Reshaping a Nanobody Interface with a DUF6906 Family Protein

The starting design was a nanobody of 119 residues that lay against the beta strands of its target, a DUF6906 family protein from Bacillaceae, using all three CDR loops and part of its framework. Every structure and binding outcome described here was predicted by computer, not measured.

Target sequence: MTARTIRLKHLNKNGRPVGYFGFFNNMKHLKEIFERHGIDQHTLVQPVLIEGVEISSDRIQDMFSQLNKIIVPKREESGPVKHGKVPTKKQKEAMQKAGLDPKNWLVVKNLTGELHLVNRETPSKKRVVPA

Starting nanobody: QVQLQESGGGLVQAGGSLRLSCAASGITSSMTLNAWYRQTPGKQRERIAIIGSGQPPAYVDSVKGRFTISRDDAKNTMYLQMNSLIPEDTAVYYCNLIRFDYYRDHDFWGRGTQVTVSS

Co-folded model of the target and the binder:
Amino acid sequence: MTARTIRLKHLNKNGRPVGYFGFFNNMKHLKEIFERHGIDQHTLVQPVLIEGVEISSDRIQDMFSQLNKIIVPKREESGPVKHGKVPTKKQKEAMQKAGLDPKNWLVVKNLTGELHLVNRETPSKKRVVPA
Amino acid sequence: QVQLQESGGGLVQAGGSLRLSCAASGITSSMTLNAWYRQTPGKQRERIAIIGSGQPPAYVDSVKGRFTISRDDAKNTMYLQMNSLIPEDTAVYYCNLIRFDYYRDHDFWGRGTQVTVSS
């Protein structure tokens, strides 16, 4: 069987810990679960148990590194990409310095000292980075 | 105290069907994760099906499409519908319940029921 059990806690939107106990078939499925439940590096509460065995902090970091590379289609009503523009070379460098992948973001405002961004695939995600 | 009891095993001709049941007693809350395992002599137990809340069941490839796990939370009973049986399905079948508290899993097992598929 490829399915593996996973047990963890995560902070809900009110900042309170809630438990999750289920199973995942592969890393894409785990990404879908994490997206559905709002589980990420900020909300996760250790320990994390896989197949009943606690996994180390290093393995949790590796897990998120792999999950962050996986793109899961979201059923969002935001529709196609809005009126943002493809970033210029200088704007891409500002995004990279701020830890963002420039190919995932569009520029909606370029103000003095501030670059306002919208995510290409999830337009409700917005960021402001120094420019 | 949680106790699990399997039933519905027996002898069946190849191509036939069986329905296994696993009744849980001593449960005061809903079941968390349930699984069916099987074991042949000299081999490790194999988890062949698992069911939990909020997602479709999962199966090993060798039984996918032939076996169906389900549960009735009101009766605290889990089932395994086994169709299109083949001699390779001959094994002792165990039900498994994992209950979860804040710090650790509580893992419960039935005593097993023999399934024998004749050619």
């Amino acid at each position: 069987m490829t399915a593996r059990t996973i047990r963890l806690k995560h902070l809900n939107k009110n900042g309170r810990p809630v438990g999750y106990f289920g199973f995942f078939n592969n890393m894409k499925h785990l990404k879908e679960i994490f997206e559905r439940h709002g589980i990420d590096q900020h909300t996760l509460v250790q320990p994390v148990l896989i197949e009943g065995v606690e996994i180390s902090s290093d393995r949790i970091q590796d897990m998120f590194s792999q999950l962050n590379k996986i793109i899961v289609p979201k059923r969002e009503e935001s529709g196609p990409v809005k009126h943002g523009k493809v970033p210029t070379k200088k704007q891409k460098e500002a995004m990279q310095k701020a830890g963002l992948d420039p190919k995932n973001w569009l520029v909606v405002k370029n103000l003095t000292g501030e670059l306002h961004l919208v995510n290409r695939e999830t337009p409700s995600k917005k960021r402001v980075v120094p420019a | 105290q949680v106790q699990l009891q399997e039933s519905g095993g027996g002898l069946v001709q190849a191509g036939g069907s069986l329905r296994l049941s696993c009744a849980a007693s001593g449960i005061t809350s809903s079941m968390t994760l349930n699984a069916w395992y099987r074991q042949t002599p000299g081999k490790q137990r194999e988890r062949i099906a698992i069911i939990g809340s909020g997602q479709p069941p999962a199966y090993v490839d060798s039984v996918k499409g032939r076996f169906t796990i389900s549960r009735d939370d009101a009766k605290n009973t889990m089932y395994l519908q086994m169709n299109s049986l083949i001699p390779e399905d001959t094994a002792v079948y165990y039900c498994n319940l994992i209950r979860f508290d804040y710090y650790r899993d509580h893992d419960f097992w039935g005593r097993g029921t023999q399934v024998t598929v004749s050619s």

Residues are numbered sequentially along each chain, not by an antibody scheme. The interface centered on two target rings, Phe21 and Phe23. The binder's Thr32, Ile98, Phe100 and Asp105 gathered around the first, its Ile50, Gln55 and Ala58 around the second, and its Leu33 bridged both. The CDR3 backbone hydrogen-bonded to target Arg7, while framework Arg47 formed a salt bridge with target Glu51. Each round made replacements in the template, meaning the best binder design so far.

In round 1, the Leu33Ile + Ile50Tyr variant was predicted to be a weaker binder than the template. Leu33, in CDR1, had rested on target Thr5, Phe21, Gly22 and Phe23, and Ile50, in CDR2, on Met1 and Phe23. The variant could not be placed reliably, so altered branching and a bulky new ring were only possible causes.

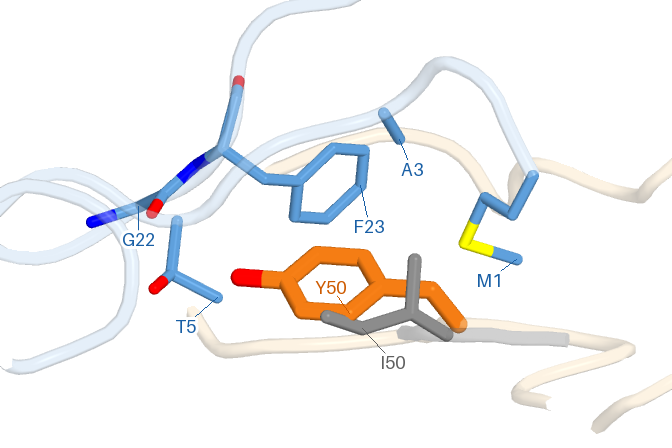
Ile50Tyr near target Met1 and Phe23, with the old side chain in gray, the new one in orange and target residues in blue. These views use one predicted model apiece and draw its polar contacts as dashes; a bond that most other predictions lack is treated as absent in the text.

With Gln55Phe + Phe100Tyr in round 2, the binder was expected to hold the target less strongly. Gln55 had hydrogen-bonded to target Tyr20 and the backbone of Phe23, which a phenylalanine side chain cannot do. Phe100, in CDR3, had lain against target Arg7 and Phe21. No dependable structure emerged to show where its added hydroxyl went.

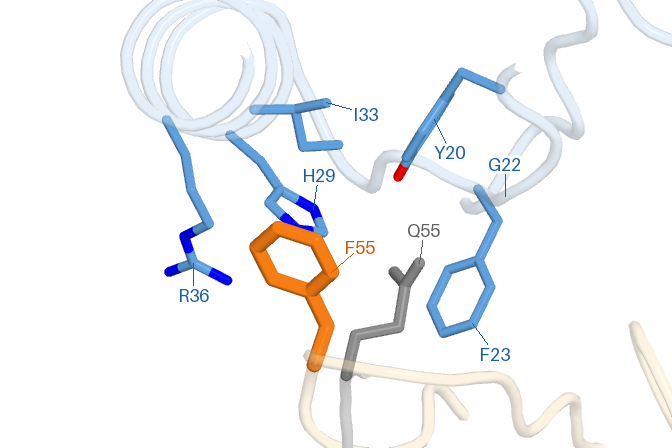
Gln55Phe among target Tyr20, Phe23, His29 and Arg36.

In round 3, Pro57Leu reduced predicted binding. This CDR2 proline had only grazed target Phe23, and the variant's position was uncertain, so contacts explained little. Proline restricts the backbone and may have helped shape the loop.

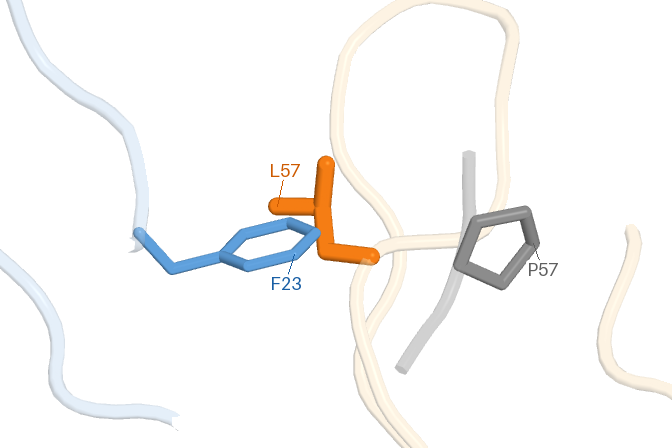
Pro57Leu beside target Phe23.

Carrying Leu33Lys in round 4, the design was predicted to bind more weakly than the template. No convincing complex was found. Leucine had sat between target Phe21 and Phe23, where burying a charged amine would probably be costly.

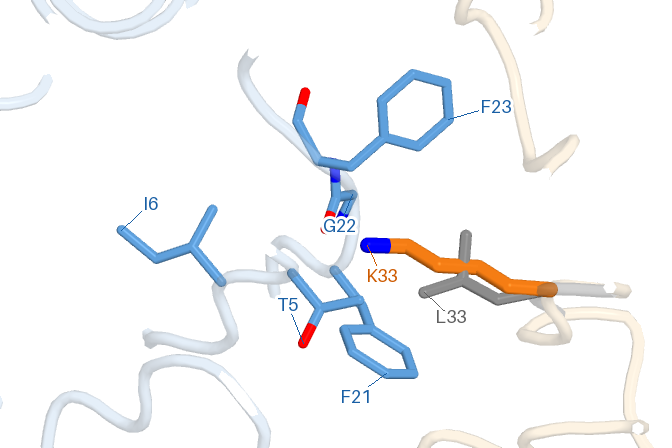
Leu33Lys near target Thr5, Phe21, Gly22 and Phe23.

In round 5, Gly52Ala + Gln55Glu greatly raised computed affinity. Ala52 pressed on target Phe23, which glycine had hardly reached. Glu55 gave up the glutamine's hydrogen bonds but stayed against Phe23 and engaged a target helix, touching Ile33, hydrogen-bonding to His29 and forming a salt bridge with Arg36. The binder shifted, and its Asp101 and Tyr103 lost their backbone hydrogen bonds to target Arg7. The new charge pair was a plausible source of the gain, although neither replacement was tested alone. This variant became the template.

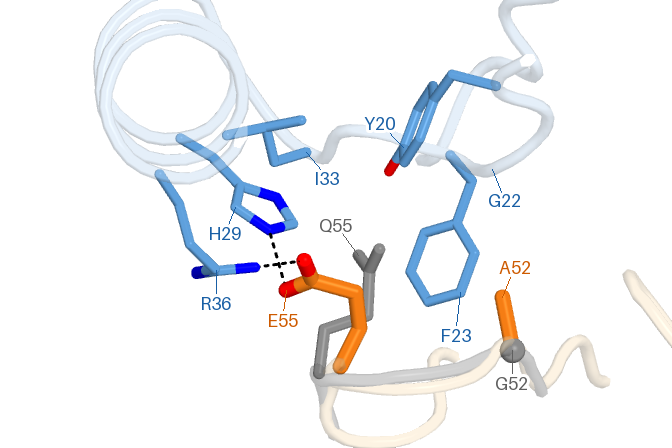
Gly52Ala + Gln55Glu with target Phe23, His29, Ile33 and Arg36.

The round 6 variant, Leu33Met + Phe100Leu, was modelled as a weaker binder than the template. In the shifted complex, Leu33 had touched target Phe21 and Gly22, and Phe100 had touched Gly19 and Phe21. Met33 additionally reached target Thr5 and Phe23, and Leu100 reached Arg7 and Tyr20. Wider contact thus did not ensure a better result, perhaps because methionine is more flexible or because a flat ring was lost.

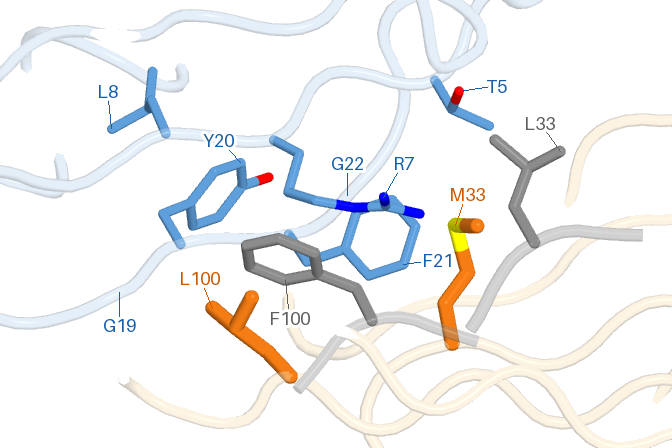
Leu33Met + Phe100Leu with target Thr5, Arg7, Tyr20 and Phe21.

Given Ala58Leu in round 7, the binder was expected to bind far less strongly. The methyl group of Ala58, in CDR2, had fitted against target Phe23, whereas the variant had no trustworthy placement. There was probably too little room for leucine, however well its chemistry suited a ring.

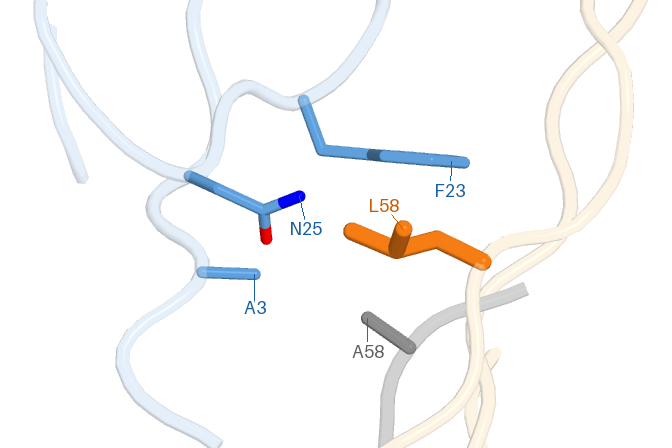
Ala58Leu near target Ala3, Phe23 and Asn25.

In round 8, Phe100Trp boosted predicted binding. Tryptophan kept the contacts with target Gly19 and Phe21 and extended over Tyr20, Arg7, Leu8 and Lys9. The binder's Tyr102 also settled onto target Val18 and Gly19. The broad, rigid indole apparently spanned the two target strands better than a phenyl ring. Here the gain belonged to a single replacement, and Trp100 joined the template.

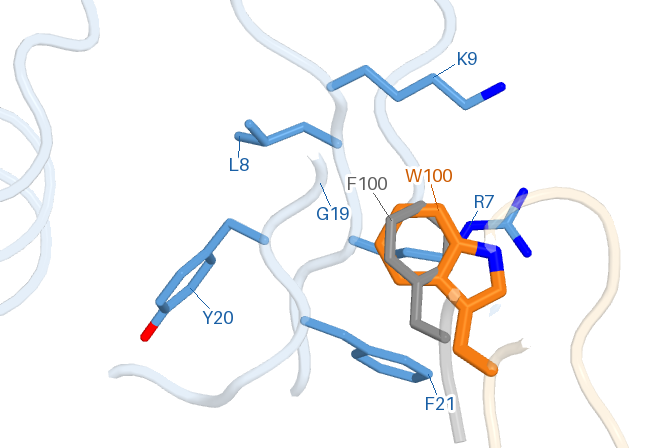
Phe100Trp with target Arg7 to Lys9 and Gly19 to Phe21.

Carrying Ile50Met + Tyr102Asp in round 9, the design was predicted to be a weaker binder than the template. Met50 retained target Met1 and Phe23 and added Ala3 and Thr5. Tyr102 had covered target Lys9, Pro17, Val18 and Gly19, with hydrogen bonds to Lys9 and the Pro17 backbone. Asp102 traded all this for a salt bridge with Lys9, which binder Tyr103 now also touched. The charge pair may not have repaid the lost packing, though Met50 could have shared the blame.

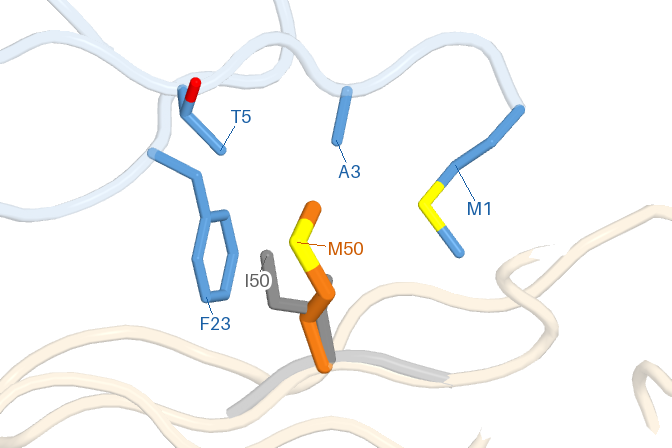
Ile50Met among target Met1, Ala3, Thr5 and Phe23.

In round 10, Leu33Gln + Tyr59Thr sharply lowered computed affinity. Leu33 had contacted target Thr5, Phe21 and Gly22, while Tyr59 had merely brushed Met1, and the new contacts could not be established. An amide may have suited the nonpolar site poorly, or the tyrosine may have supported CDR2 itself.

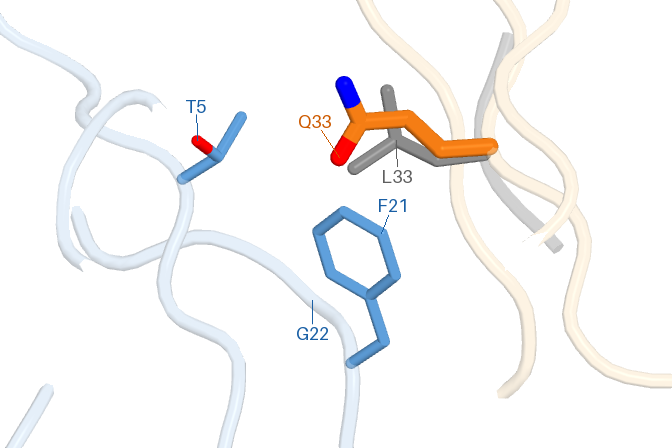
Leu33Gln beside target Thr5, Phe21 and Gly22.

The round 11 variant, Leu33His + Glu55Thr, was predicted to be a much weaker binder than the template. Its arrangement on the target remained unresolved. Histidine brought a polar ring to the site beside target Phe21, and short, neutral threonine could not reproduce the glutamate's salt bridge with target Arg36. Either change might have been costly.

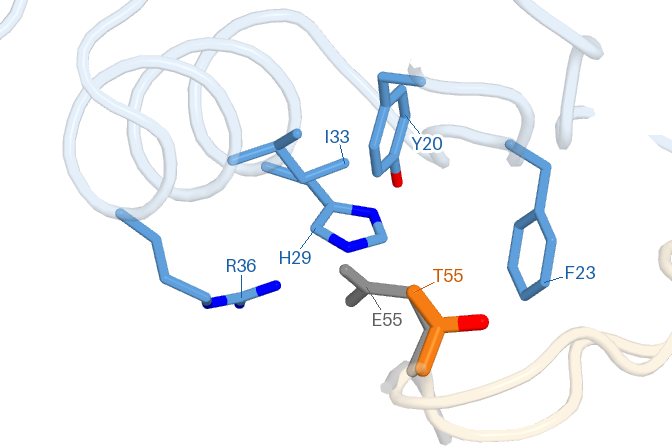
Glu55Thr with target Phe23, His29, Ile33 and Arg36.

With Ile98Leu + Tyr102Phe in round 12, the binder was expected to bind more strongly. Leu98 lay on target Phe21, as isoleucine had. Phe102 kept the tyrosine's packing and its backbone hydrogen bond to target Lys9, but lost the bond to the Pro17 backbone. These contacts did not explain the gain, though leucine may have fitted Phe21 more comfortably. Both replacements were carried forward.

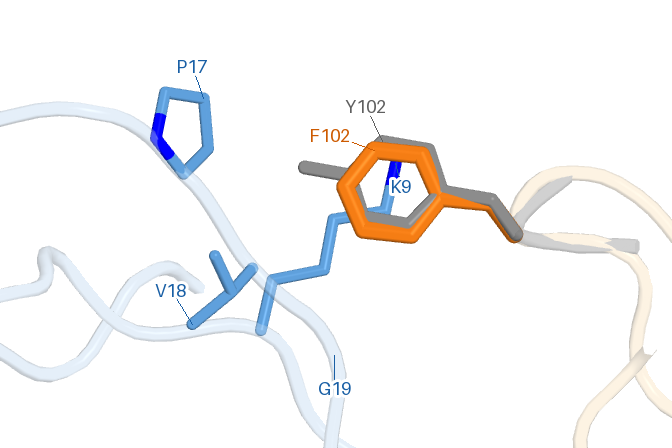
Tyr102Phe with target Lys9, Pro17, Val18 and Gly19.

In round 13, Ala52Gly + Phe102Tyr, which restored two starting residues, improved predicted binding. Gly52 largely let go of target Phe23. Tyr102 kept the backbone hydrogen bond to target Lys9 and lay over Lys9, Val18 and Gly19, but no longer met Pro17. Meanwhile binder Glu55 gained packing against target His29, perhaps because glycine let CDR2 adjust. The variant became the template, suggesting that neither Ala52 nor Phe102 had been essential to the earlier gains.

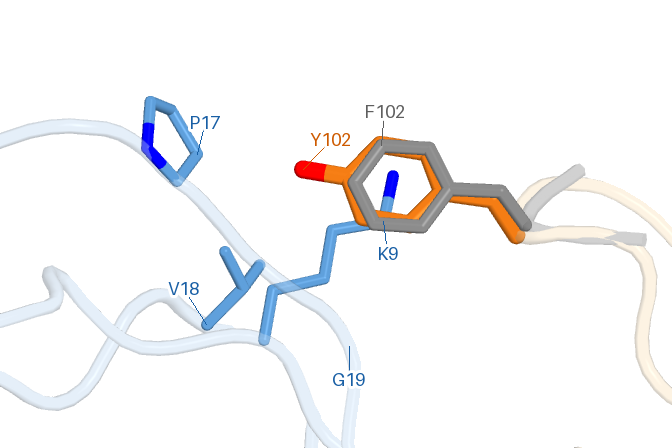
Phe102Tyr with target Lys9, Pro17, Val18 and Gly19.

Carrying Leu33Ser + Trp100Gln in round 14, the design was predicted to bind far more weakly than the template. Both outgoing side chains had touched target Phe21, and tryptophan had covered much of the surrounding strands. No reliable complex resulted, but smaller polar residues would presumably have left that surface poorly covered.

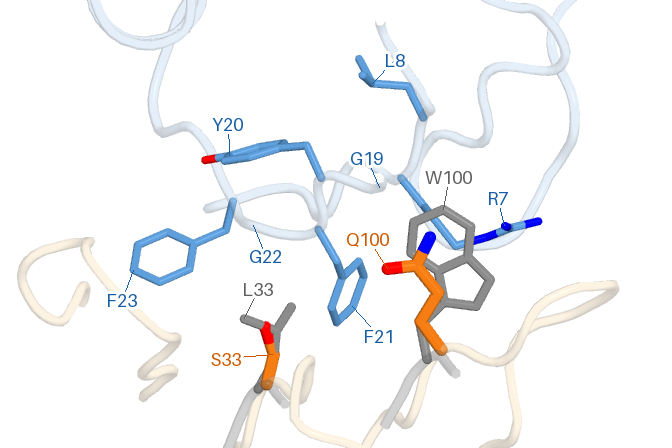
Leu33Ser + Trp100Gln near target Arg7, Leu8 and Gly19 to Phe23.

In round 15, Pro56Gly + Arg99Leu greatly lowered computed affinity. Before and after, binder position 56 only skimmed target Phe23, and position 99 only skimmed Phe21. Yet binder Tyr102 lost its backbone hydrogen bond to target Lys9 and its hold on Val18 and Gly19. The effect was probably indirect, acting through loop shape.

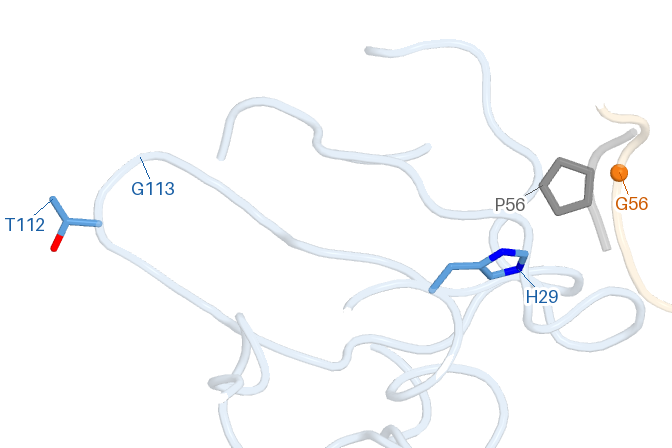
Pro56Gly with target His29, Thr112 and Gly113.

The best design overall was the template from round 13. It differed from the start by Gln55Glu + Ile98Leu + Phe100Trp and was predicted to bind far better, with a confidently modelled interface.

Final nanobody: QVQLQESGGGLVQAGGSLRLSCAASGITSSMTLNAWYRQTPGKQRERIAIIGSGEPPAYVDSVKGRFTISRDDAKNTMYLQMNSLIPEDTAVYYCNLLRWDYYRDHDFWGRGTQVTVSS

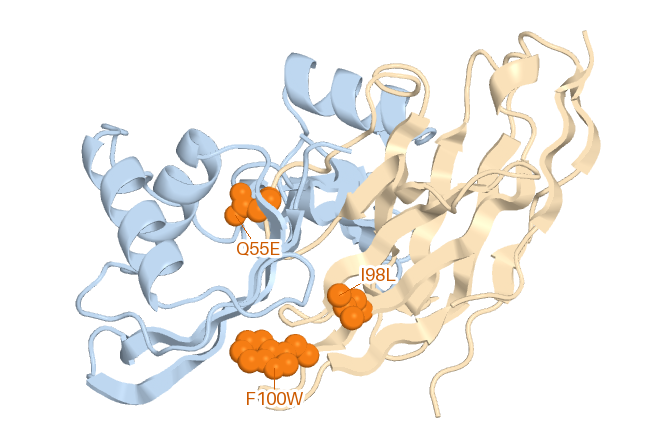
The whole final complex, with the target in pale blue, the binder in pale orange and side chains that differ from the start as orange spheres.

The predictions favored a binder that closely covered target Phe21 and Phe23 with nonpolar side chains: leucine at binder positions 33 and 98, isoleucine at 50 and a small alanine at 58. On one side they favored glutamate at 55, facing target His29 and Arg36. On the other they favored tryptophan at 100 across the strands and an aromatic ring at 102 over target Lys9, Val18 and Gly19. Binder Arg47 and Asp105 supplied salt bridges to target Glu51 and Arg7, but were never varied.

The clearest things to avoid were lysine at binder position 33, bulk at 58 and loss of Pro57, each of which lowered predicted binding alone. Paired replacements argued less directly against other residues at 33, smaller ones at 100, aspartate at 102, and disturbing Pro56 or Arg99, which may have shaped the loops while scarcely meeting the target.